Biochemist: The target is a Crinkler effector protein N-terminal domain-containing protein from Rhizophagus irregularis, with this sequence: MDDEIMDDEIILNCIVKESPGTIFQVSINKKKSIYKLKKEIKKELSDAFQNIDPIGIKLWSVQLRQNDSRLTQLRNYSASEVDNLGKEAQYSTFEVGEYFNTNVRDNIHVIVQGRRISLQQLMNSE

The starting design is a 70-residue minibinder: SLEEKIEIAVEVFMFEMAEYQEENGKDLSKAIEKIKEKGREKFREEYGEIDKEIVEKEFQKVIEIIKKHQ

Computed backbone of the complex, before any changes:
């Protein structure tokens, strides 16, 4: 019996940790990799993340209401404190659907952190 | 720092694996050494040289995690 599911497209509500007033949506097939999701997120944030390599993007799977009071404080959270809010999508080869669900459509689903990674930054960090 | 360079090298490696899988399917077994080489080259071009032996251990940890997940 073929119970093929035809619509794997999901819409993820994303918030930028460094600027929590920035909330945006990304549409993606849940069978695509986290690698593809990071590239789509970079594309959506090209003006704000102009100097951010997709490799430097960190993502957390969360389920937060858009009026959650913790959202205004995200800029001040450490990465370990964000780990208390949700689960990092650590492996770029894994599928989006393995980390994210949109059962509550209006939640914030993704916290995005951008790292500026350049040769000058690596050389200076020595 | 060295730790930051290793972290970035691992991320570059994972991106190369994901790119390969998108083009060729999820089985990495026959291409994994070529993918490691491409990852080190891309890291070198963008971020500078890194010690191959130091990062190999971390690459193997990631490979094992991905294999177990499949």

Where does it sit?

Structural biologist: Its first helix runs from the target's C-terminal helix, around Leu122, past Ile55 and Tyr35 to the loop carrying Tyr91, Ser92 and Thr93. Its second and third helices add contacts on either side. All structures and binding changes here are computed predictions, not laboratory measurements.

Biochemist: The first candidate changes glutamine 21 to asparagine and glutamate 22 to glutamine, in the binder's first helix. The originals rest against the target's Thr93 and Lys36, respectively. What happens?

Structural biologist: Predicted binding is much weaker, and no reliable complex emerges. Shortening one side chain or removing a negative charge beside Lys36 could be responsible.

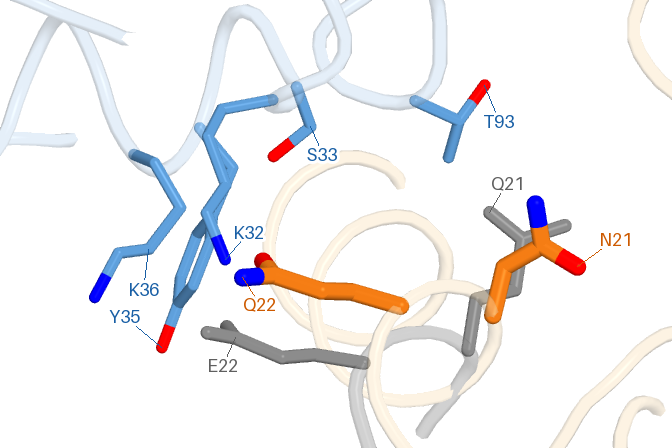
Glutamine 21 to asparagine and glutamate 22 to glutamine, overlaid on the reference pose near target Tyr35, Lys36 and Thr93, with old side chains gray, new ones orange and target residues blue. Here and below, any dashes link polar atoms that lie close in one sampled model; the discussion ignores those that don't recur across predictions.

Biochemist: What about phenylalanine 15 to histidine, with glycine 48 to aspartate? Phe15 nestles among the target's Tyr35, Lys38, Pro54, Ile55 and Ser92, while Gly48, in a loop, grazes target Leu119.

Structural biologist: The pair is computed to be highly unfavorable, leaving the binder's placement uncertain. Histidine may be too polar for that largely hydrophobic patch.

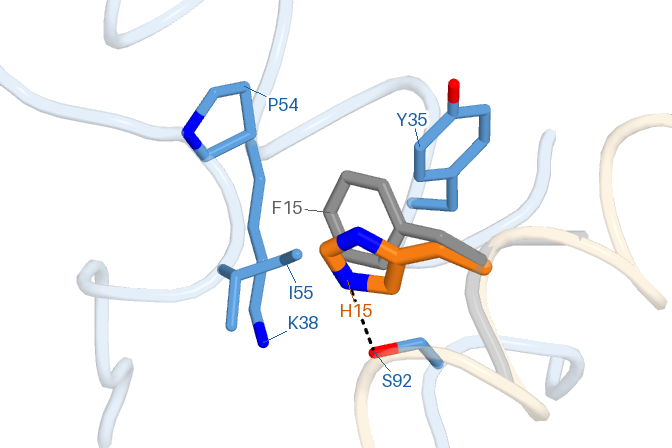
Phenylalanine 15 to histidine, with target Tyr35, Lys38, Pro54 and Ile55.

Biochemist: Suppose we change glutamate 22 to tyrosine, beside target Lys36, and tyrosine 47 to tryptophan. Tyr47, in the second helix, hydrogen-bonds to target Asp53 and leans on Ile117 and Leu122.

Structural biologist: Predicted binding is greatly reduced. Both replacements add bulk, but without a dependable pose, crowding is only a guess.

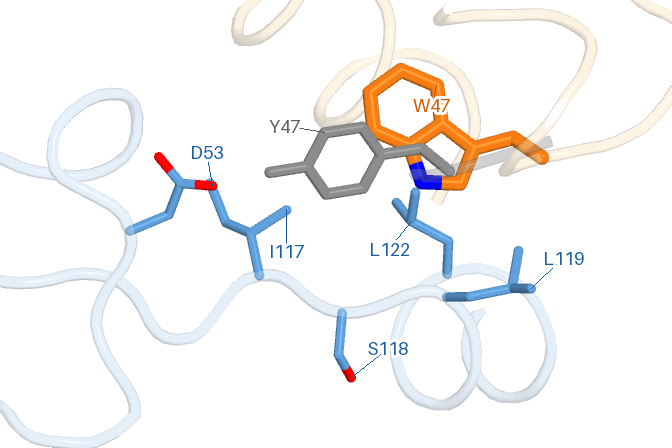
Tyrosine 47 to tryptophan, overlaid on the reference pose near target Asp53, Ile117 and Leu122.

Biochemist: And phenylalanine 15 to histidine with isoleucine 65 to tryptophan? Phe15 occupies the target's Tyr35 patch, and Ile65, in the third helix, meets target Tyr91.

Structural biologist: Again predicted binding is far weaker, with no settled arrangement. Histidine 15 is common to both such candidates, which casts suspicion on it without clearing its partners.

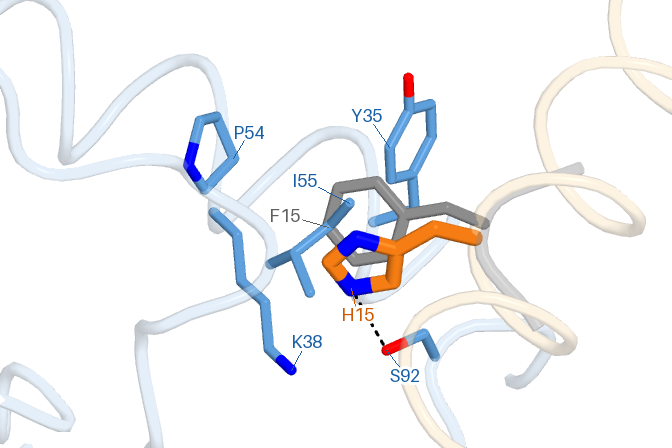
Phenylalanine 15 to histidine, beside target Tyr35, Pro54, Ile55 and Ser92.

Biochemist: Consider methionine 17 to glutamine and glutamine 21 to serine. In the first helix, Met17 brushes target Thr93 and Gln21 lies against it.

Structural biologist: These are computed to be strongly unfavorable, and the docking is unresolved. Such modest contacts don't readily explain so large a loss.

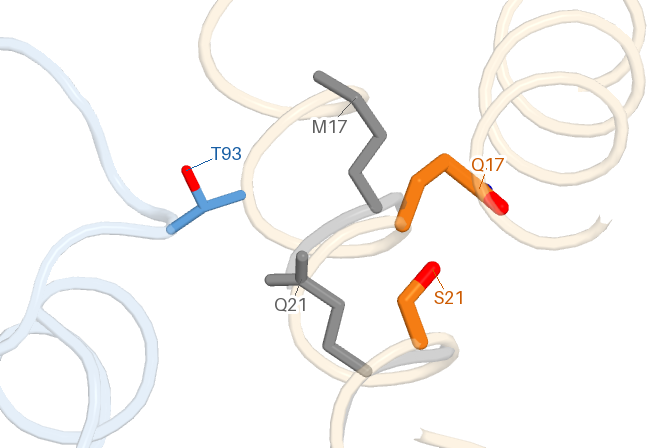
Methionine 17 to glutamine and glutamine 21 to serine, overlaid on the reference pose near target Thr93.

Biochemist: What if glutamine 21 to serine, by target Thr93, accompanies histidine 69 to leucine? His69, ending the third helix, contacts target Phe94 and hydrogen-bonds to Glu98.

Structural biologist: Predicted binding is sharply reduced, with no trustworthy pose. Leucine cannot make that hydrogen bond, though serine 21 may also contribute.

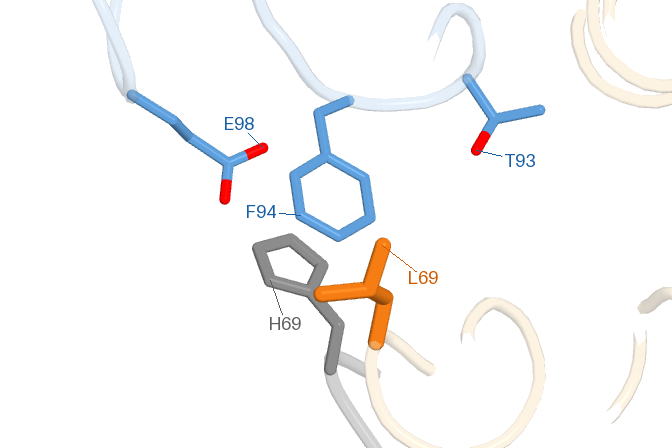
Histidine 69 to leucine, overlaid on the reference pose near target Phe94 and Glu98.

Biochemist: How do glutamate 4 to lysine and glutamate 19 to lysine fare? Both are in the first helix, where Glu4 hydrogen-bonds to target Ser125 and Glu19 lies on target Tyr35.

Structural biologist: Predicted binding is essentially unchanged, so the reference stays. Lys19 still lies on Tyr35, while Lys4 loses its hydrogen bond and approaches the like-charged target Arg115. Binder Glu22 leaves Lys36, and Tyr47 loses its bond to Asp53, though a possible repulsion between binder Glu46 and Asp53 also disappears. Neither replaced glutamate seems essential.

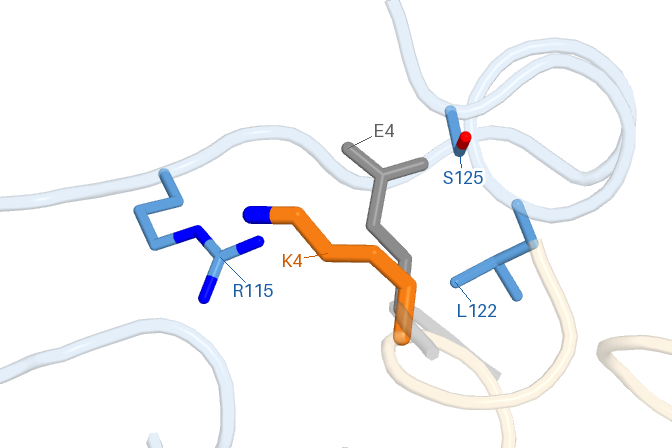
Glutamate 4 to lysine, with target Arg115, Leu122 and Ser125.

Biochemist: Take glutamate 11 to leucine and glutamate 22 to aspartate. Glu11, in the first helix, forms a salt bridge with target Lys38, and Glu22 rests on target Lys36.

Structural biologist: Here predicted binding is weaker. Leu11 only skims the target's Ile55 and Arg115, Asp22 hardly reaches Ser33, Tyr35 and Lys36, and the Tyr47 bond to Asp53 goes. Leucine apparently gains little for the lost salt bridge, and aspartate may be too short.

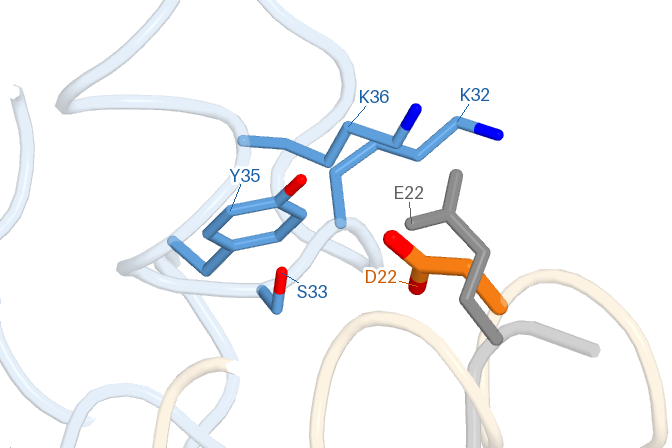
Glutamate 22 to aspartate, with target Ser33, Tyr35 and Lys36.

Biochemist: What of lysine 5 to arginine and phenylalanine 15 to methionine? Lys5, early in the first helix, touches target Leu122 and pairs with Glu126; Phe15 fills the Tyr35 patch.

Structural biologist: That is computed to be unfavorable. Arg5 makes no lasting contact, and Met15 keeps only Tyr35. Binder Glu19 gains a hydrogen bond to Tyr35, while Tyr47 loses its bond to Asp53. A flexible chain probably covers the patch less well than a broad ring.

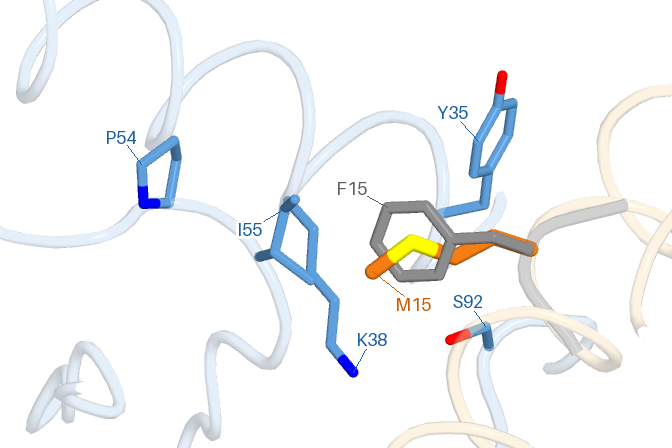
Phenylalanine 15 to methionine, with target Tyr35, Lys38, Pro54 and Ile55.

Biochemist: How about glutamate 4 to leucine and methionine 14 to glutamate? Glu4 hydrogen-bonds to target Ser125, and Met14, midway along the same helix, sits against target Tyr91.

Structural biologist: Predicted binding is stronger, and this becomes the reference, with both replacements carried forward. Leu4 settles on target Leu122. Glu14 keeps Tyr91 and hydrogen-bonds to the backbone of Ser92 and Thr93 and to the Thr93 side chain. Binder Ala18 gains contact with Ser92 and Glu19 bonds to Tyr35, while Phe15 loses Lys38 and Ser92, and Tyr47 loses Asp53. A carboxylate suits a loop offering hydrogen-bond donors, and leucine suits a hydrophobic neighbor, so either could account for the gain.

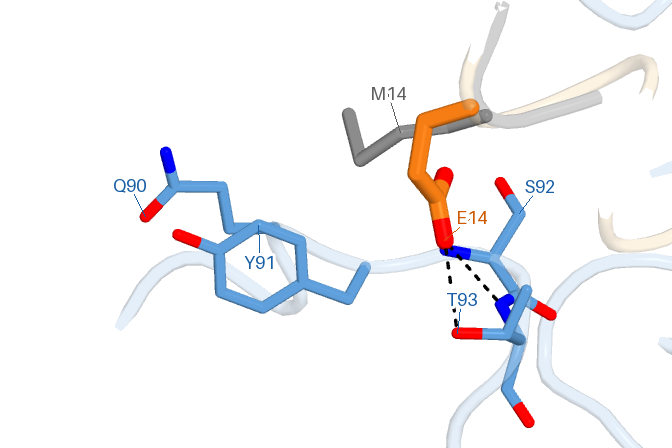
Methionine 14 to glutamate, with target Tyr91, Ser92 and Thr93.

Biochemist: From there, what do phenylalanine 15 to isoleucine and glutamine 21 to tyrosine do? Phe15 now contacts the target's Tyr35, Pro54 and Ile55, and Gln21 just grazes Thr93.

Structural biologist: Predicted binding is much reduced, and the binder shifts. Ile15 touches Tyr35 and Lys38, and Tyr21 lies on Thr93, but binder Val12 leaves Ile55 and Glu14 loses its bonds to Thr93. Losing one ring or adding the other may displace the helix.

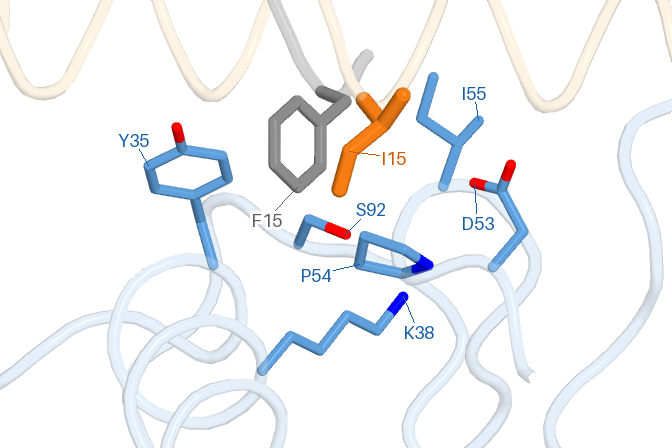
Phenylalanine 15 to isoleucine, with target Tyr35, Lys38, Pro54 and Ile55.

Biochemist: And leucine 4 to arginine with glutamate 22 to glutamine? Leu4 contacts target Leu122, and Glu22 lies against target Tyr35 and Lys36.

Structural biologist: The combination is computed to be very unfavorable, with no convincing pose. Lysine at position 4 is tolerated in an earlier candidate, so I suspect the lost charge at 22, though that is unproven.

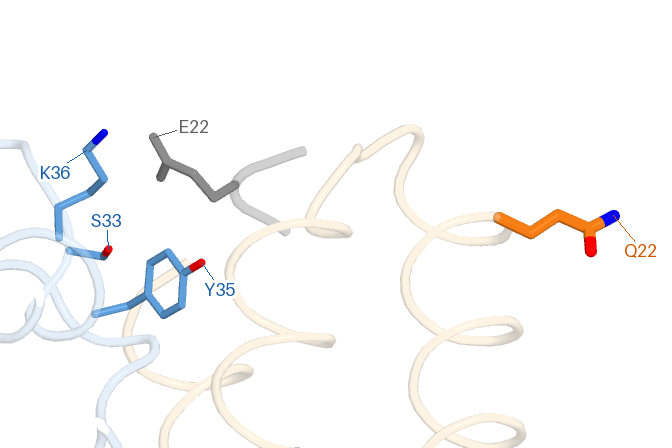
Glutamate 22 to glutamine, overlaid on the reference pose near target Tyr35 and Lys36.

Biochemist: Suppose we make glutamate 11 to histidine and alanine 18 to serine. Glu11 now pairs with target Lys58, and Ala18, in the same helix, tucks against Tyr35, Ser92 and Thr93.

Structural biologist: Predicted binding is far weaker, and the complex is poorly defined. Histidine gives up the negative charge, and serine puts a hydroxyl into a snug spot; either might be costly.

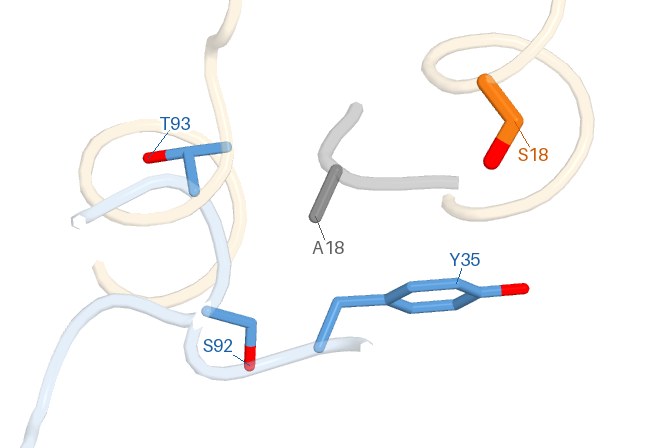
Alanine 18 to serine, overlaid on the reference pose near target Tyr35, Ser92 and Thr93.

Biochemist: What about leucine 4 to methionine and lysine 5 to tryptophan? Leu4 rests on target Leu122, while Lys5 here only brushes target Leu119.

Structural biologist: Predicted binding is heavily reduced, without a reliable placement. The old contacts don't explain why, although tryptophan may be too bulky here.

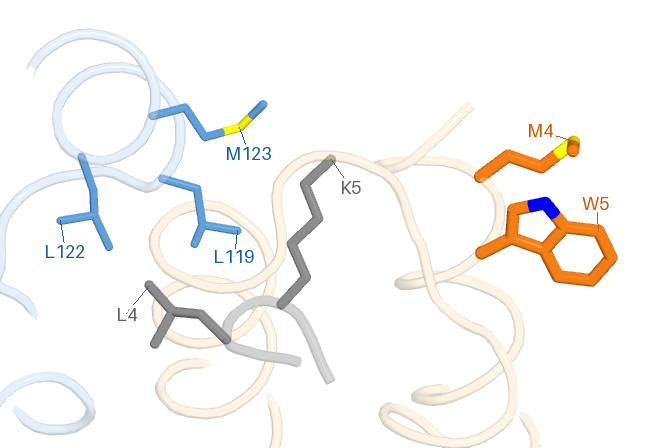
Leucine 4 to methionine and lysine 5 to tryptophan, overlaid on the reference pose near target Leu119, Leu122 and Met123.

Biochemist: Now take glutamate 22 to asparagine and isoleucine 66 to leucine. Glu22 meets the target's Tyr35 and Lys36, and Ile66, in the third helix, meets Thr93.

Structural biologist: They are computed to be strongly unfavorable, and no clear pose forms. Every replacement at 22 has accompanied a loss, suggesting that both length and charge matter, but none comes alone.

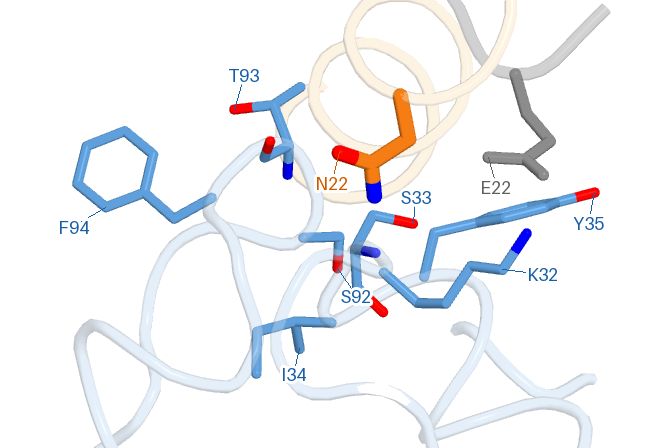
Glutamate 22 to asparagine, overlaid on the reference pose near target Ser33, Tyr35 and Thr93.

Biochemist: How do glutamate 14 to asparagine and isoleucine 65 to leucine compare? Glu14 hydrogen-bonds to the target's Ser92 and Thr93, and Ile65 sits on Tyr91.

Structural biologist: Predicted binding is much weaker. Leu65 keeps Tyr91, but Asn14 merely skims the loop. Binder Ile66 leaves Thr93, and a salt bridge from binder Glu7 to Arg115 doesn't compensate. The shorter, neutral asparagine probably cannot sustain glutamate's hydrogen bonds.

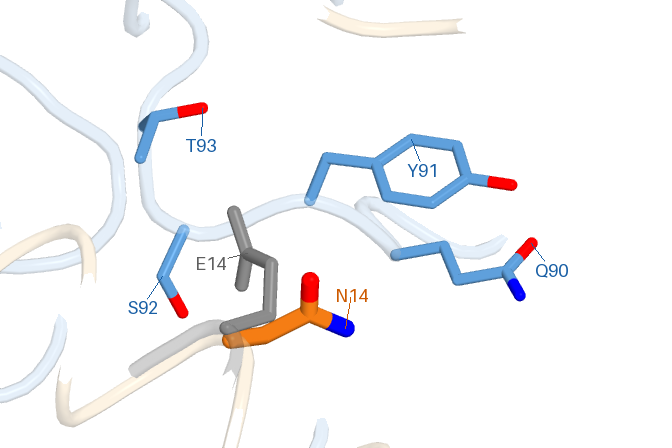
Glutamate 14 to asparagine, with target Gln90, Tyr91, Ser92 and Thr93.

Biochemist: What of phenylalanine 43 to tyrosine and isoleucine 66 to valine? Phe43, in the second helix, has no persistent target contact, and Ile66 rests on target Thr93.

Structural biologist: Predicted binding is improved, and both replacements enter the reference. Tyr43 lightly touches target Leu122, and Val66 keeps Thr93. Elsewhere, binder Phe15 regains Lys38, Glu22 forms a salt bridge with Lys36, and Val62 meets Tyr91. The helices may seat better, though the replaced residues' own contacts explain little.

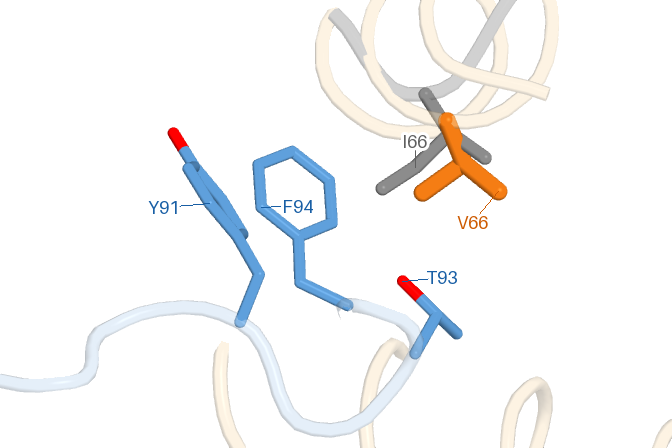
Isoleucine 66 to valine, with target Tyr91, Thr93 and Phe94.

Biochemist: And methionine 17 to leucine with glutamine 21 to arginine? Both originals only graze target Thr93.

Structural biologist: Predicted binding is greatly reduced. Leu17 stays marginal, and Arg21 hydrogen-bonds to the Thr93 backbone. However, binder Phe15 loses Lys38 and Glu22 loses its salt bridge to Lys36, which may outweigh both the new bond and binder Glu11 moving away from the like-charged Glu88.

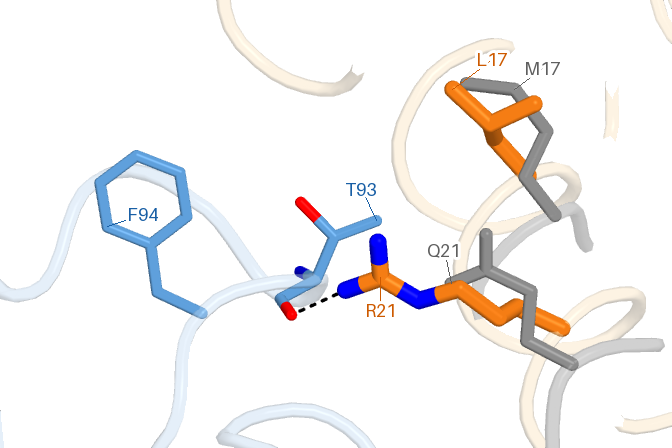
Methionine 17 to leucine and glutamine 21 to arginine, with target Thr93 and Phe94.

Biochemist: Which design is best overall?

Structural biologist: The one combining glutamate 4 to leucine, methionine 14 to glutamate, phenylalanine 43 to tyrosine and isoleucine 66 to valine. Its interface is confidently modelled, and its predicted binding is far stronger than at the start: SLELKIEIAVEVFEFEMAEYQEENGKDLSKAIEKIKEKGREKYREEYGEIDKEIVEKEFQKVIEIVKKHQ

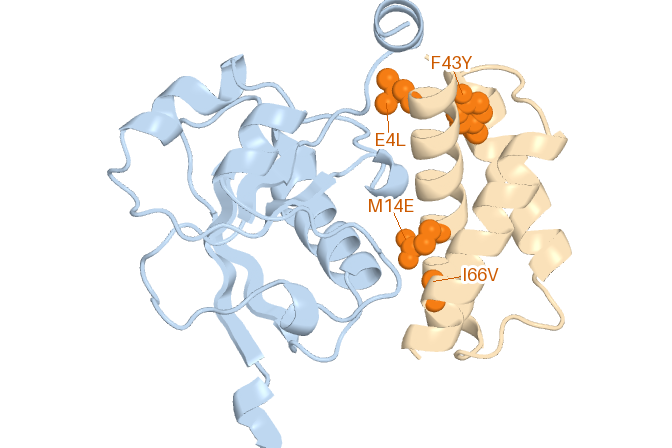
The whole final complex, with the target pale blue, the binder pale orange and side chains that differ from the start as orange spheres.

Biochemist: So what does this target want from a binder?

Structural biologist: Allowing that replacements always come in pairs, the predictions favor a first helix with Glu14 hydrogen-bonding to the target's Ser92 and Thr93, Phe15 covering Tyr35, Pro54 and Ile55, and a small Ala18 alongside. Long acidic side chains flank these: Glu11 for target Lys58 and Arg116, and Glu22 for Lys36. Binder Leu4, Lys5 and Tyr47 gather around target Leu122. On the third helix, aliphatic residues at 62, 65 and 66 meet Tyr91 and Thr93, and His69 bonds to Glu98.

The predictions argue against replacing the phenylalanine at 15, shortening or neutralizing the glutamates at 11, 14 and 22, and introducing tryptophan at 5, 47 or 65. They also favor leaving Gln21 alone, since a new contact there can come with losses elsewhere.